# Designing a minibinder for a C2 NT-type domain

A proline, flanked in sequence by two leucines, sits in a strand of our target, a C2 NT-type domain-containing protein from Euteleostomi. The structures and outcomes here all come from computation, so any effect on binding is a plausible guess rather than a measurement.

Target: MAFFVKKKKFKFQTHLTLEELTAVPFVNGVLFCKLRLLDGGDFVATSSREEVQENCVCWKKRFTFVCKMSTNPTTGVLDSAICRVSVRKELKGGKTYSKLGFTDLNMAEFAGSGSAVRCCLLEGYNTKNTRQDNSILKARDFVLPLNRQLKIRICS

Starting binder: SDEAADTMIVFLYAALQNFRRRGLEDSRAYRQLEQALEEVKATPGQGMSYGLELSKDPAKLTIEPANQ

Here is the predicted structure of the unmutated complex.
Amino acid sequence: MAFFVKKKKFKFQTHLTLEELTAVPFVNGVLFCKLRLLDGGDFVATSSREEVQENCVCWKKRFTFVCKMSTNPTTGVLDSAICRVSVRKELKGGKTYSKLGFTDLNMAEFAGSGSAVRCCLLEGYNTKNTRQDNSILKARDFVLPLNRQLKIRICS
Amino acid sequence: SDEAADTMIVFLYAALQNFRRRGLEDSRAYRQLEQALEEVKATPGQGMSYGLELSKDPAKLTIEPANQ
């Protein structure tokens, strides 16, 4: 039970496509991502396990979830809502993994932009077996109101 | 106003801000977003629907009532 709810939150349907990781600094391995909505909901998901090929890993996996966001009451601007994407590499035996890095995607930045592509450098490498920070995560997302009266069509 | 109308208002504010960041304040689409926002605020009931098609080409952005 929350006693400190002071701001109204609005529900948005979020479509996040995890596209690929490029500039991977090794030629072998099995990578997967864990996605976690840090605020605005309890979404957690894991991508498929994919092999490194030509210094890239492709997932092309679409996730759909509800994200609750509040606004700045003065400006109407959406407060941030972070989805963290953690990239992980399986270790020998497949029972454990190492965390290669992560990126934080602010879902509020995509509201009203249509389908947008983000190319993000990984952050948060640990001290052992840390990748160089040149690897780039590509994700596509868009955020729609959970509202049957507003229909949005994406054209490119 | 009900929750659906409030969510639409919040989304329209976000869309207007997105257009301002892109320098599209003089566009027809921006004016349509402003009008849609004012209409939703004035009549928050169930009788309004909007179709919004977002494109990389601002000249192709359209906003129309969804129920026709």

The 68-residue starting binder has no reliable predicted pose. Each mutant is built from the best design so far, the baseline, and compared with it. All substitutions are in the binder.

## Mutant 1

Problem: What happens with leucine in place of Thr7 and arginine in place of Tyr13?

Solution: The pair is superior by the score and becomes the baseline. A confident pose appears, with Leu7 of the first helix against the target's Phe10, Phe12, Pro145, Leu146 and Leu150. Arg13 finds no lasting partner. Leucine plausibly suits this nonpolar patch better than the small, polar threonine, but neither substitution is tested alone.

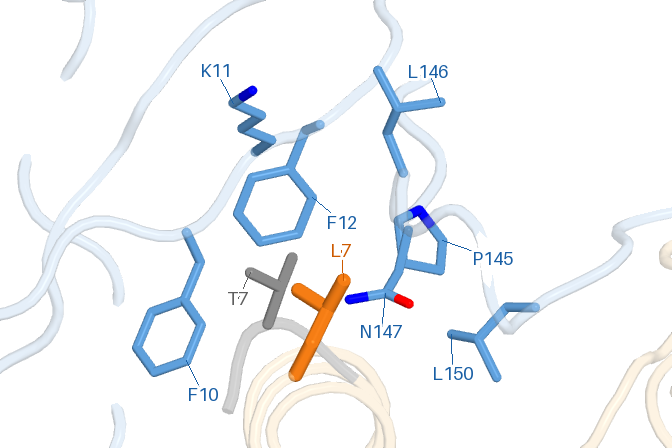
Leucine in place of Thr7 near target Phe10, Phe12, Pro145 and Leu150, with the old side chain gray, the new one orange and target residues blue. Here and below, any dashes link polar atoms that lie close in one sampled model; some don't hold up in repeat predictions, and the text doesn't count them.

## Mutant 2

Problem: How does lysine in place of Leu7 fare?

Solution: By the score it is inferior, and Leu7 stays. Where leucine nestled into the target's patch around Phe10 and Pro145, lysine leaves no trustworthy pose. These greasy surroundings probably cannot compensate a charged group for the water it gives up.

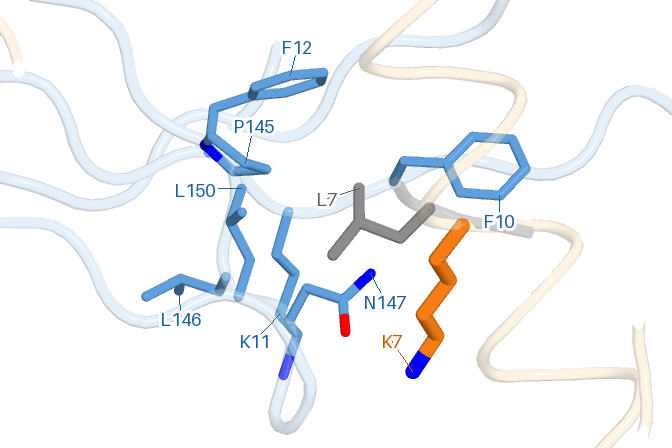
Lysine in place of Leu7, with target Phe10, Phe12, Pro145 and Leu150.

## Mutant 3

Problem: What follows from aspartate in place of Ser49?

Solution: The score is essentially unchanged, so serine remains. This loop residue goes from grazing the target's Lys151 to grazing its Gln149, while binder Asn18 picks up target Ser113. The new negative charge forms no salt bridge, which may be why it adds little.

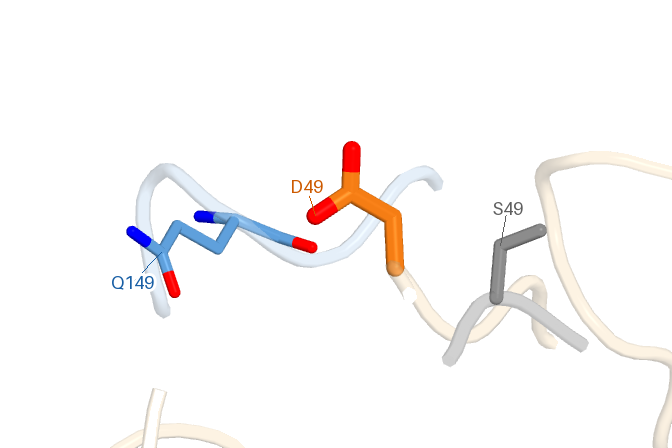
Aspartate in place of Ser49 beside target Gln149, with the old binder laid onto the new pose.

## Mutant 4

Problem: What does leucine in place of Phe11 do?

Solution: It proves inferior by the score and is dropped. The ring reached the target's Phe12, Gly112 and Pro145, whereas leucine keeps only Pro145. Binder Leu7 also loses target Leu146, and binder Asn18 loses its hydrogen bond to the backbone of target Ala111. In this pose, leucine seems a poor match for the space the flat ring occupied.

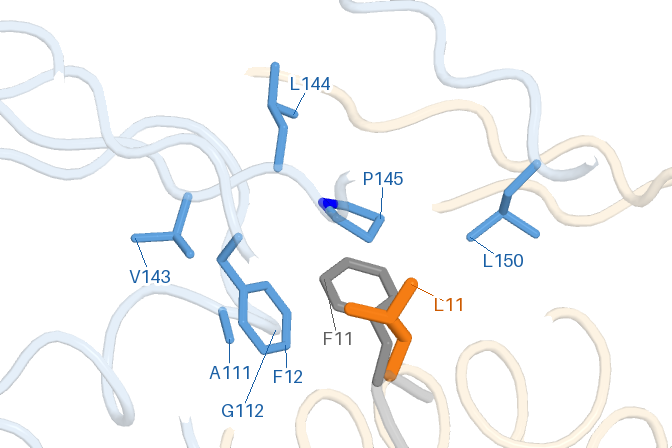
Leucine in place of Phe11, with target Phe12, Gly112 and Pro145.

## Mutant 5

Problem: Does histidine in place of Asn67 change the ranking?

Solution: Mutant and baseline are about level by the score, and the baseline stands. Asparagine, near the binder's end, had no stable contact, and histidine merely brushes the target's Lys151. This position appears peripheral.

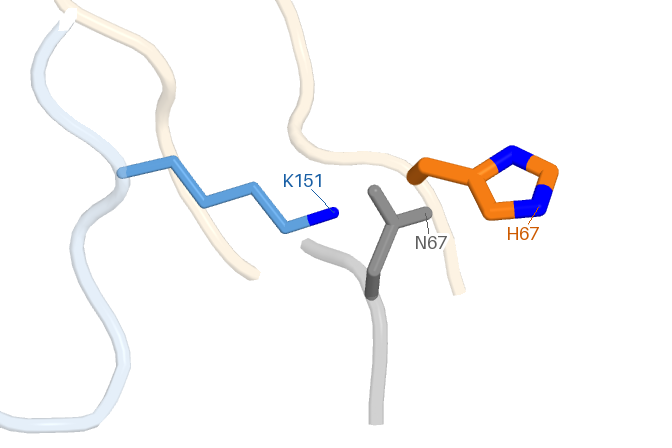
Histidine in place of Asn67 near target Lys151, with the old binder laid onto the new pose.

## Mutant 6

Problem: How does the binder respond to proline in place of Ala15?

Solution: The score rates it inferior, so it is set aside. Both residues rest on the target's Gly112. Binder Ser49 gains target Gln149, but binder Asn18 loses its hydrogen bond to target Ala111. Proline lacks the backbone NH that a helix needs and may distort this one.

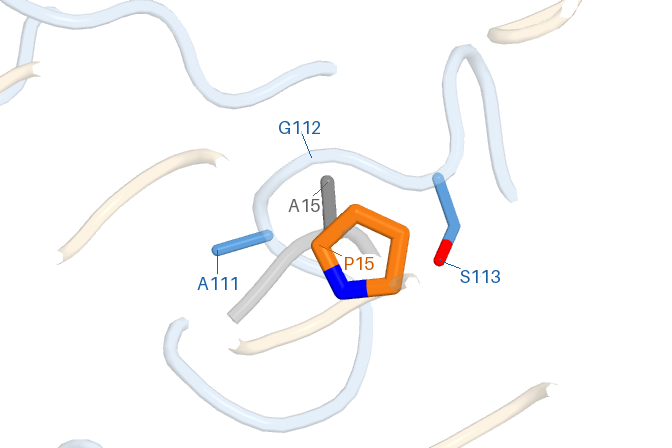
Proline in place of Ala15, facing target Ala111, Gly112 and Ser113.

## Mutant 7

Problem: What is the effect of lysine in place of Met8?

Solution: This mutant is inferior by the score, and methionine is kept. Met8 lay against the target's Leu150, and with lysine the model no longer places the binder confidently. Both side chains are long and flexible, so the charge is the likely trouble.

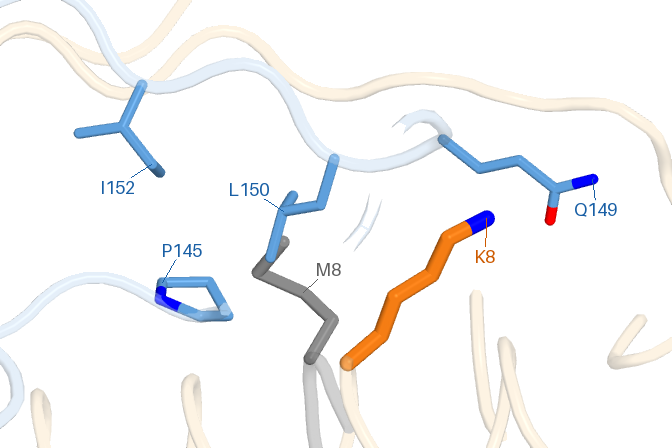
Lysine in place of Met8, with target Pro145, Leu150 and Ile152.

## Mutant 8

Problem: Where does glutamate in place of Asn18 rank?

Solution: It is far inferior by the score and is discarded. Asn18 hydrogen-bonded to the backbone of the target's Glu109 and Ala111, while the mutant has no dependable pose. An amide can donate hydrogen bonds to backbone carbonyls, but a carboxylate cannot, and Glu109 may also repel it.

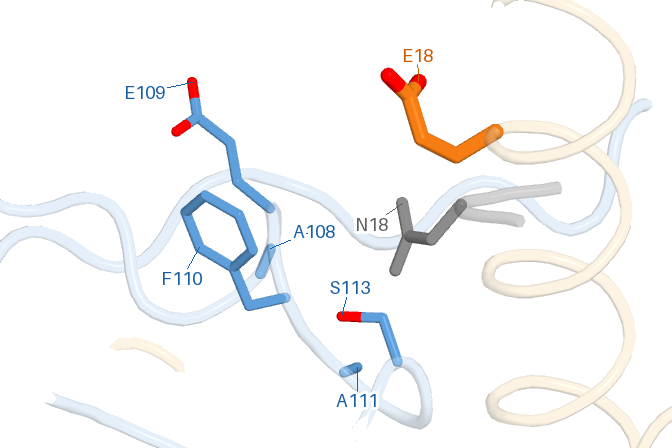
Glutamate in place of Asn18 near target Glu109 and Ala111, with the mutant laid onto the earlier design's pose.

## Mutant 9

Problem: What comes of phenylalanine in place of Ala15?

Solution: Superior by the score, this mutant is the new baseline. The ring lies on the target's Gly112, as alanine did. Binder Met8 and Phe11 gain target Ile152, and binder Asn18 gains Gly112. In exchange, binder Leu7, Phe11 and Asn18 lose, respectively, target Leu146, Gly112 and the Ala111 hydrogen bond. Glycine leaves backbone exposed, which a broad ring can plausibly cover without disrupting the helix.

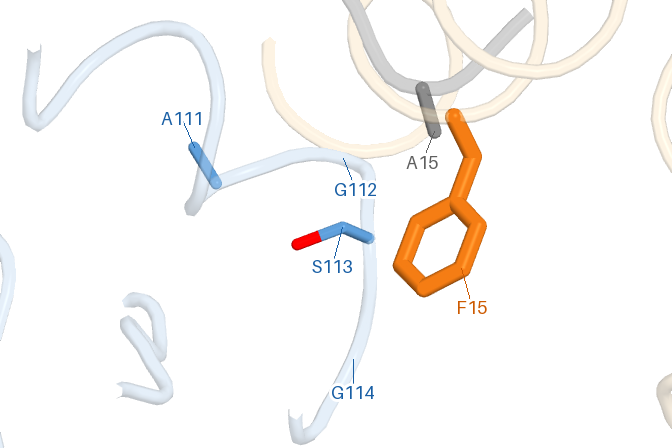
Phenylalanine in place of Ala15, with target Gly112, Ser113 and Gly114.

## Mutant 10

Problem: How does isoleucine in place of Leu54 compare?

Solution: The score barely separates them, and leucine is retained. In the binder's first strand, both touch the target's Ile154 and pair backbones with its Arg153. Isoleucine adds a backbone hydrogen bond to target Cys155, but binder Glu53 loses its salt bridge to Arg153. Gain and loss may cancel.

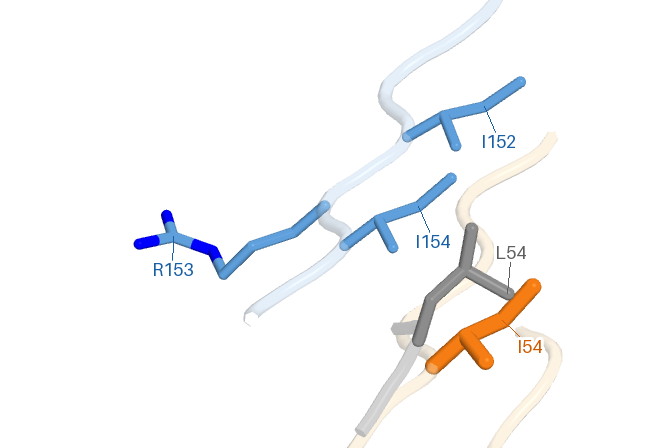
Isoleucine in place of Leu54, beside target Ile152, Arg153 and Ile154.

## Mutant 11

Problem: What results from valine in place of Asp6?

Solution: The result is inferior by the score, so aspartate stays. Valine still touches the target's Phe10 but cannot form the salt bridge to its Lys8. Neighboring contacts reshuffle, with binder Leu7 trading target Pro145 for Asn147 and binder Met8 leaving Ile152. The lost charge pair probably contributes, as may valine's modest helix propensity.

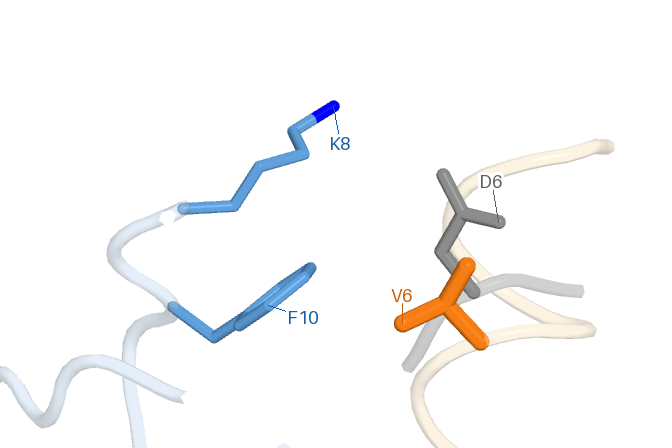
Valine in place of Asp6, with target Lys8 and Phe10.

## Mutant 12

Problem: What happens with valine in place of Leu7 and histidine in place of Ser49?

Solution: Together they are far inferior by the score, and neither is kept. Leu7 contacted the target's Phe10, Phe12, Pro145 and Leu150, and Ser49 its Gln149. Now no convincing pose remains. Valine may be too short for the patch, though histidine could share the blame.

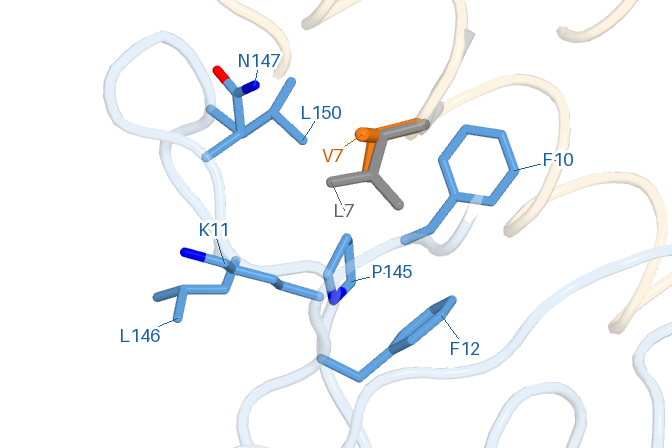
Valine in place of Leu7, with target Phe10, Phe12, Pro145 and Leu150.

## Mutant 13

Problem: How do leucine in place of Phe11 and aspartate in place of Gly51 fare together?

Solution: The score ranks them far inferior, leaving the baseline as it is. The pose shifts, and position 11 keeps the target's Pro145 but loses its Ala111 and Ile152. Binder Met8 and Ala14 also lose Ile152 and Ala111, respectively. Gly51 only skimmed target Lys151, while Asp51 forms a salt bridge with Arg153, and the binder's strand gains some packing. These gains apparently fail to offset the helix's losses, but aspartate's own effect is unknown.

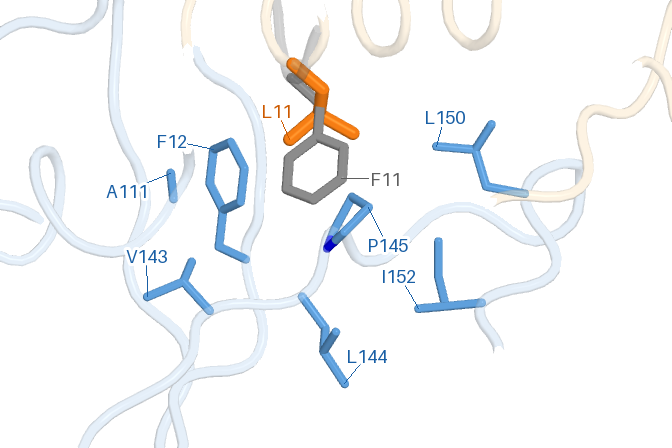
Leucine in place of Phe11, with target Ala111, Pro145 and Ile152.

## Mutant 14

Problem: What follows from leucine in place of Ala4 and valine in place of Ser49?

Solution: This pair is far inferior by the score and is not carried forward. Both original residues touched the target's Gln149. Leu4 keeps it and adds Asn147, while Val49 loses regular contact. Despite gains elsewhere, binder Leu7 leaves target Leu150, and binder Met8 and Phe11 leave Ile152. Extra bulk near the polar loop may lever the helix away, though either substitution could be responsible.

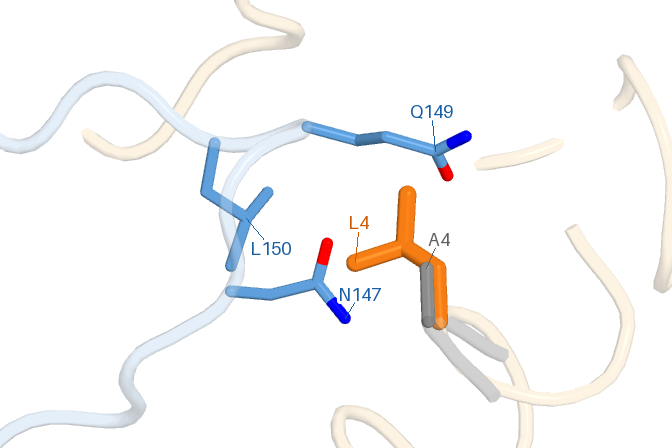
Leucine in place of Ala4, with target Asn147, Gln149 and Leu150.

## Mutant 15

Problem: What does glycine in place of Phe11 do?

Solution: It is superior by the score and takes over as baseline. The ring met the target's Ala111, Pro145 and Ile152, whereas glycine hardly reaches Pro145. The pose shifts: binder Met8, Ala14 and Phe15 gain target Gln149, Phe12 and Leu144, respectively, while binder Ala4, Asp6 and Leu7 each lose a partner. Removing the side chain may let the helix reseat with Phe15 deeper. Leucine, by contrast, would give up the ring's contacts while still taking up room.

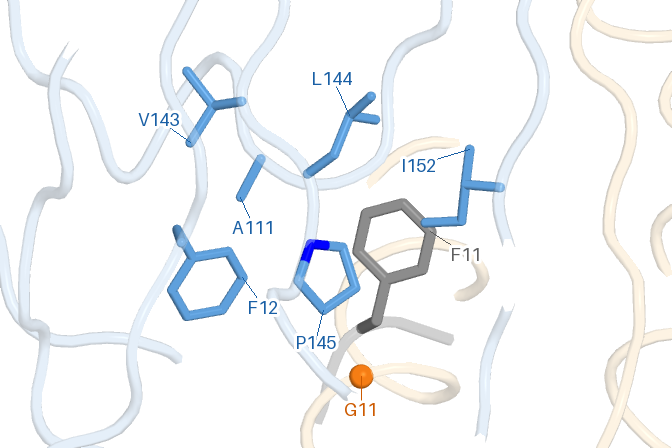
Glycine in place of Phe11, with target Ala111, Pro145 and Ile152.

## Mutant 16

Problem: What is the effect of glutamate in place of Gln17?

Solution: The mutant comes out far inferior by the score, and glutamine stays. Gln17 leaned on the target's Val77, but glutamate makes no persistent contact. Binder Val10 gains target Phe12, while binder Arg21 loses its hydrogen bond to the backbone of target Ala111. The two residues have similar shapes, so charge is the probable cause.

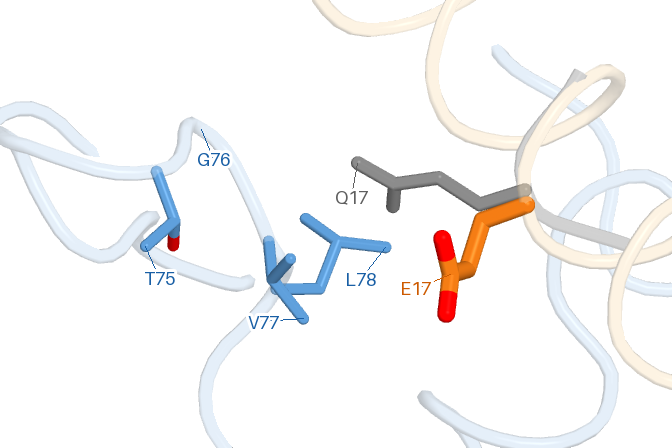
Glutamate in place of Gln17, near target Gly76, Val77 and Leu78.

## Mutant 17

Problem: How does phenylalanine in place of Leu54 fare?

Solution: By the score it is far inferior, so leucine remains. The ring keeps leucine's contacts with the target's Gly114, Leu144, Ile152 and Ile154, preserves the backbone pairing with Arg153 and Cys155, and adds Ser113. However, binder Arg21 loses its packing on target Glu109, and binder Leu52 on Ile152. Crowding is plausible, since the smaller isoleucine is tolerated, but the contacts hardly explain so large a drop.

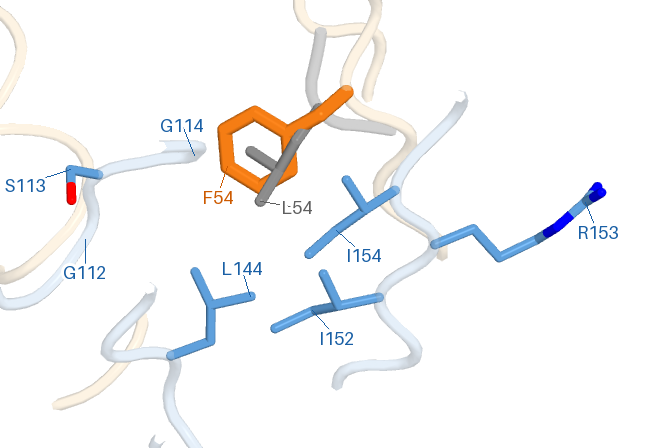
Phenylalanine in place of Leu54, with target Ser113, Leu144, Ile152 and Ile154.

## Mutant 18

Problem: What comes of glutamine in place of Arg22?

Solution: The score is much the same, and the baseline holds. Arginine only grazed the target's Ser113, Ser115 and Ala116, and glutamine has no consistent partner. Such light contact evidently contributes little to predicted binding.

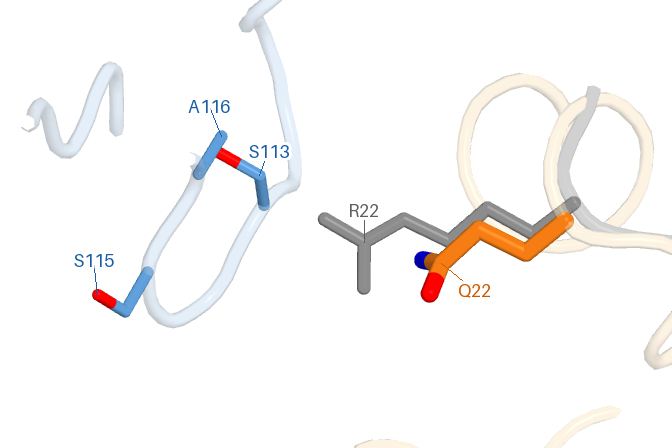
Glutamine in place of Arg22, with target Ser113, Ser115 and Ala116.

## What this target wants

The best design overall is mutant 15, carrying Leu7, Gly11, Arg13 and Phe15. It is far superior to the start by the score, and its interface is predicted with confidence.

Final binder: SDEAADLMIVGLRAFLQNFRRRGLEDSRAYRQLEQALEEVKATPGQGMSYGLELSKDPAKLTIEPANQ

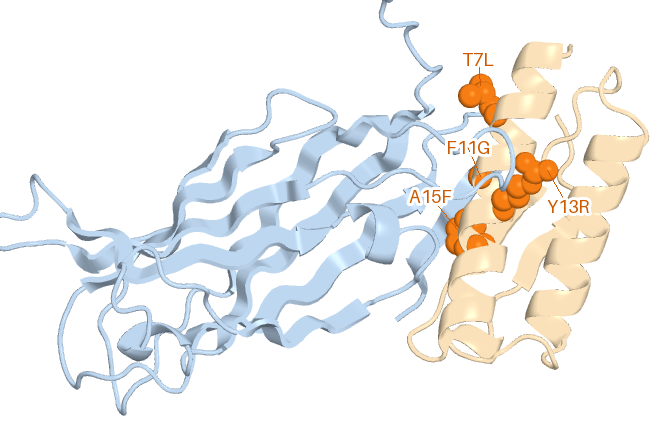
The final complex, with the target pale blue, the binder pale orange and side chains that differ from the start as orange spheres.

The predictions favor a binder helix with a nonpolar face: Leu7 and Val10 at the target's Phe10, Met8 at its Leu150, Ala14 at its Phe12 and Ala111, and an aromatic Phe15 among its Gly112, Leu144, Pro145 and Ile152. With Phe15 present, glycine is preferred at binder position 11.

Farther along, the favored side chains are polar. Binder Gln17 rests on target Val77, while binder Asn18 and Arg21 hydrogen-bond to the target's backbone around Glu109 and Ala111.

Binder Tyr50, Leu52 and Leu54 pair backbones with the target from Gln149 to Cys155, and binder Glu53 forms a salt bridge with target Arg153. Position 54 suits a medium aliphatic side chain, leucine or isoleucine.

In the binder, the predictions argue against lysine at 7 or 8, glutamate at 17 or 18, valine in place of Asp6, leucine at 11, proline at 15 and phenylalanine at 54. Lightly engaged positions such as 22 and 67 appear to offer more freedom.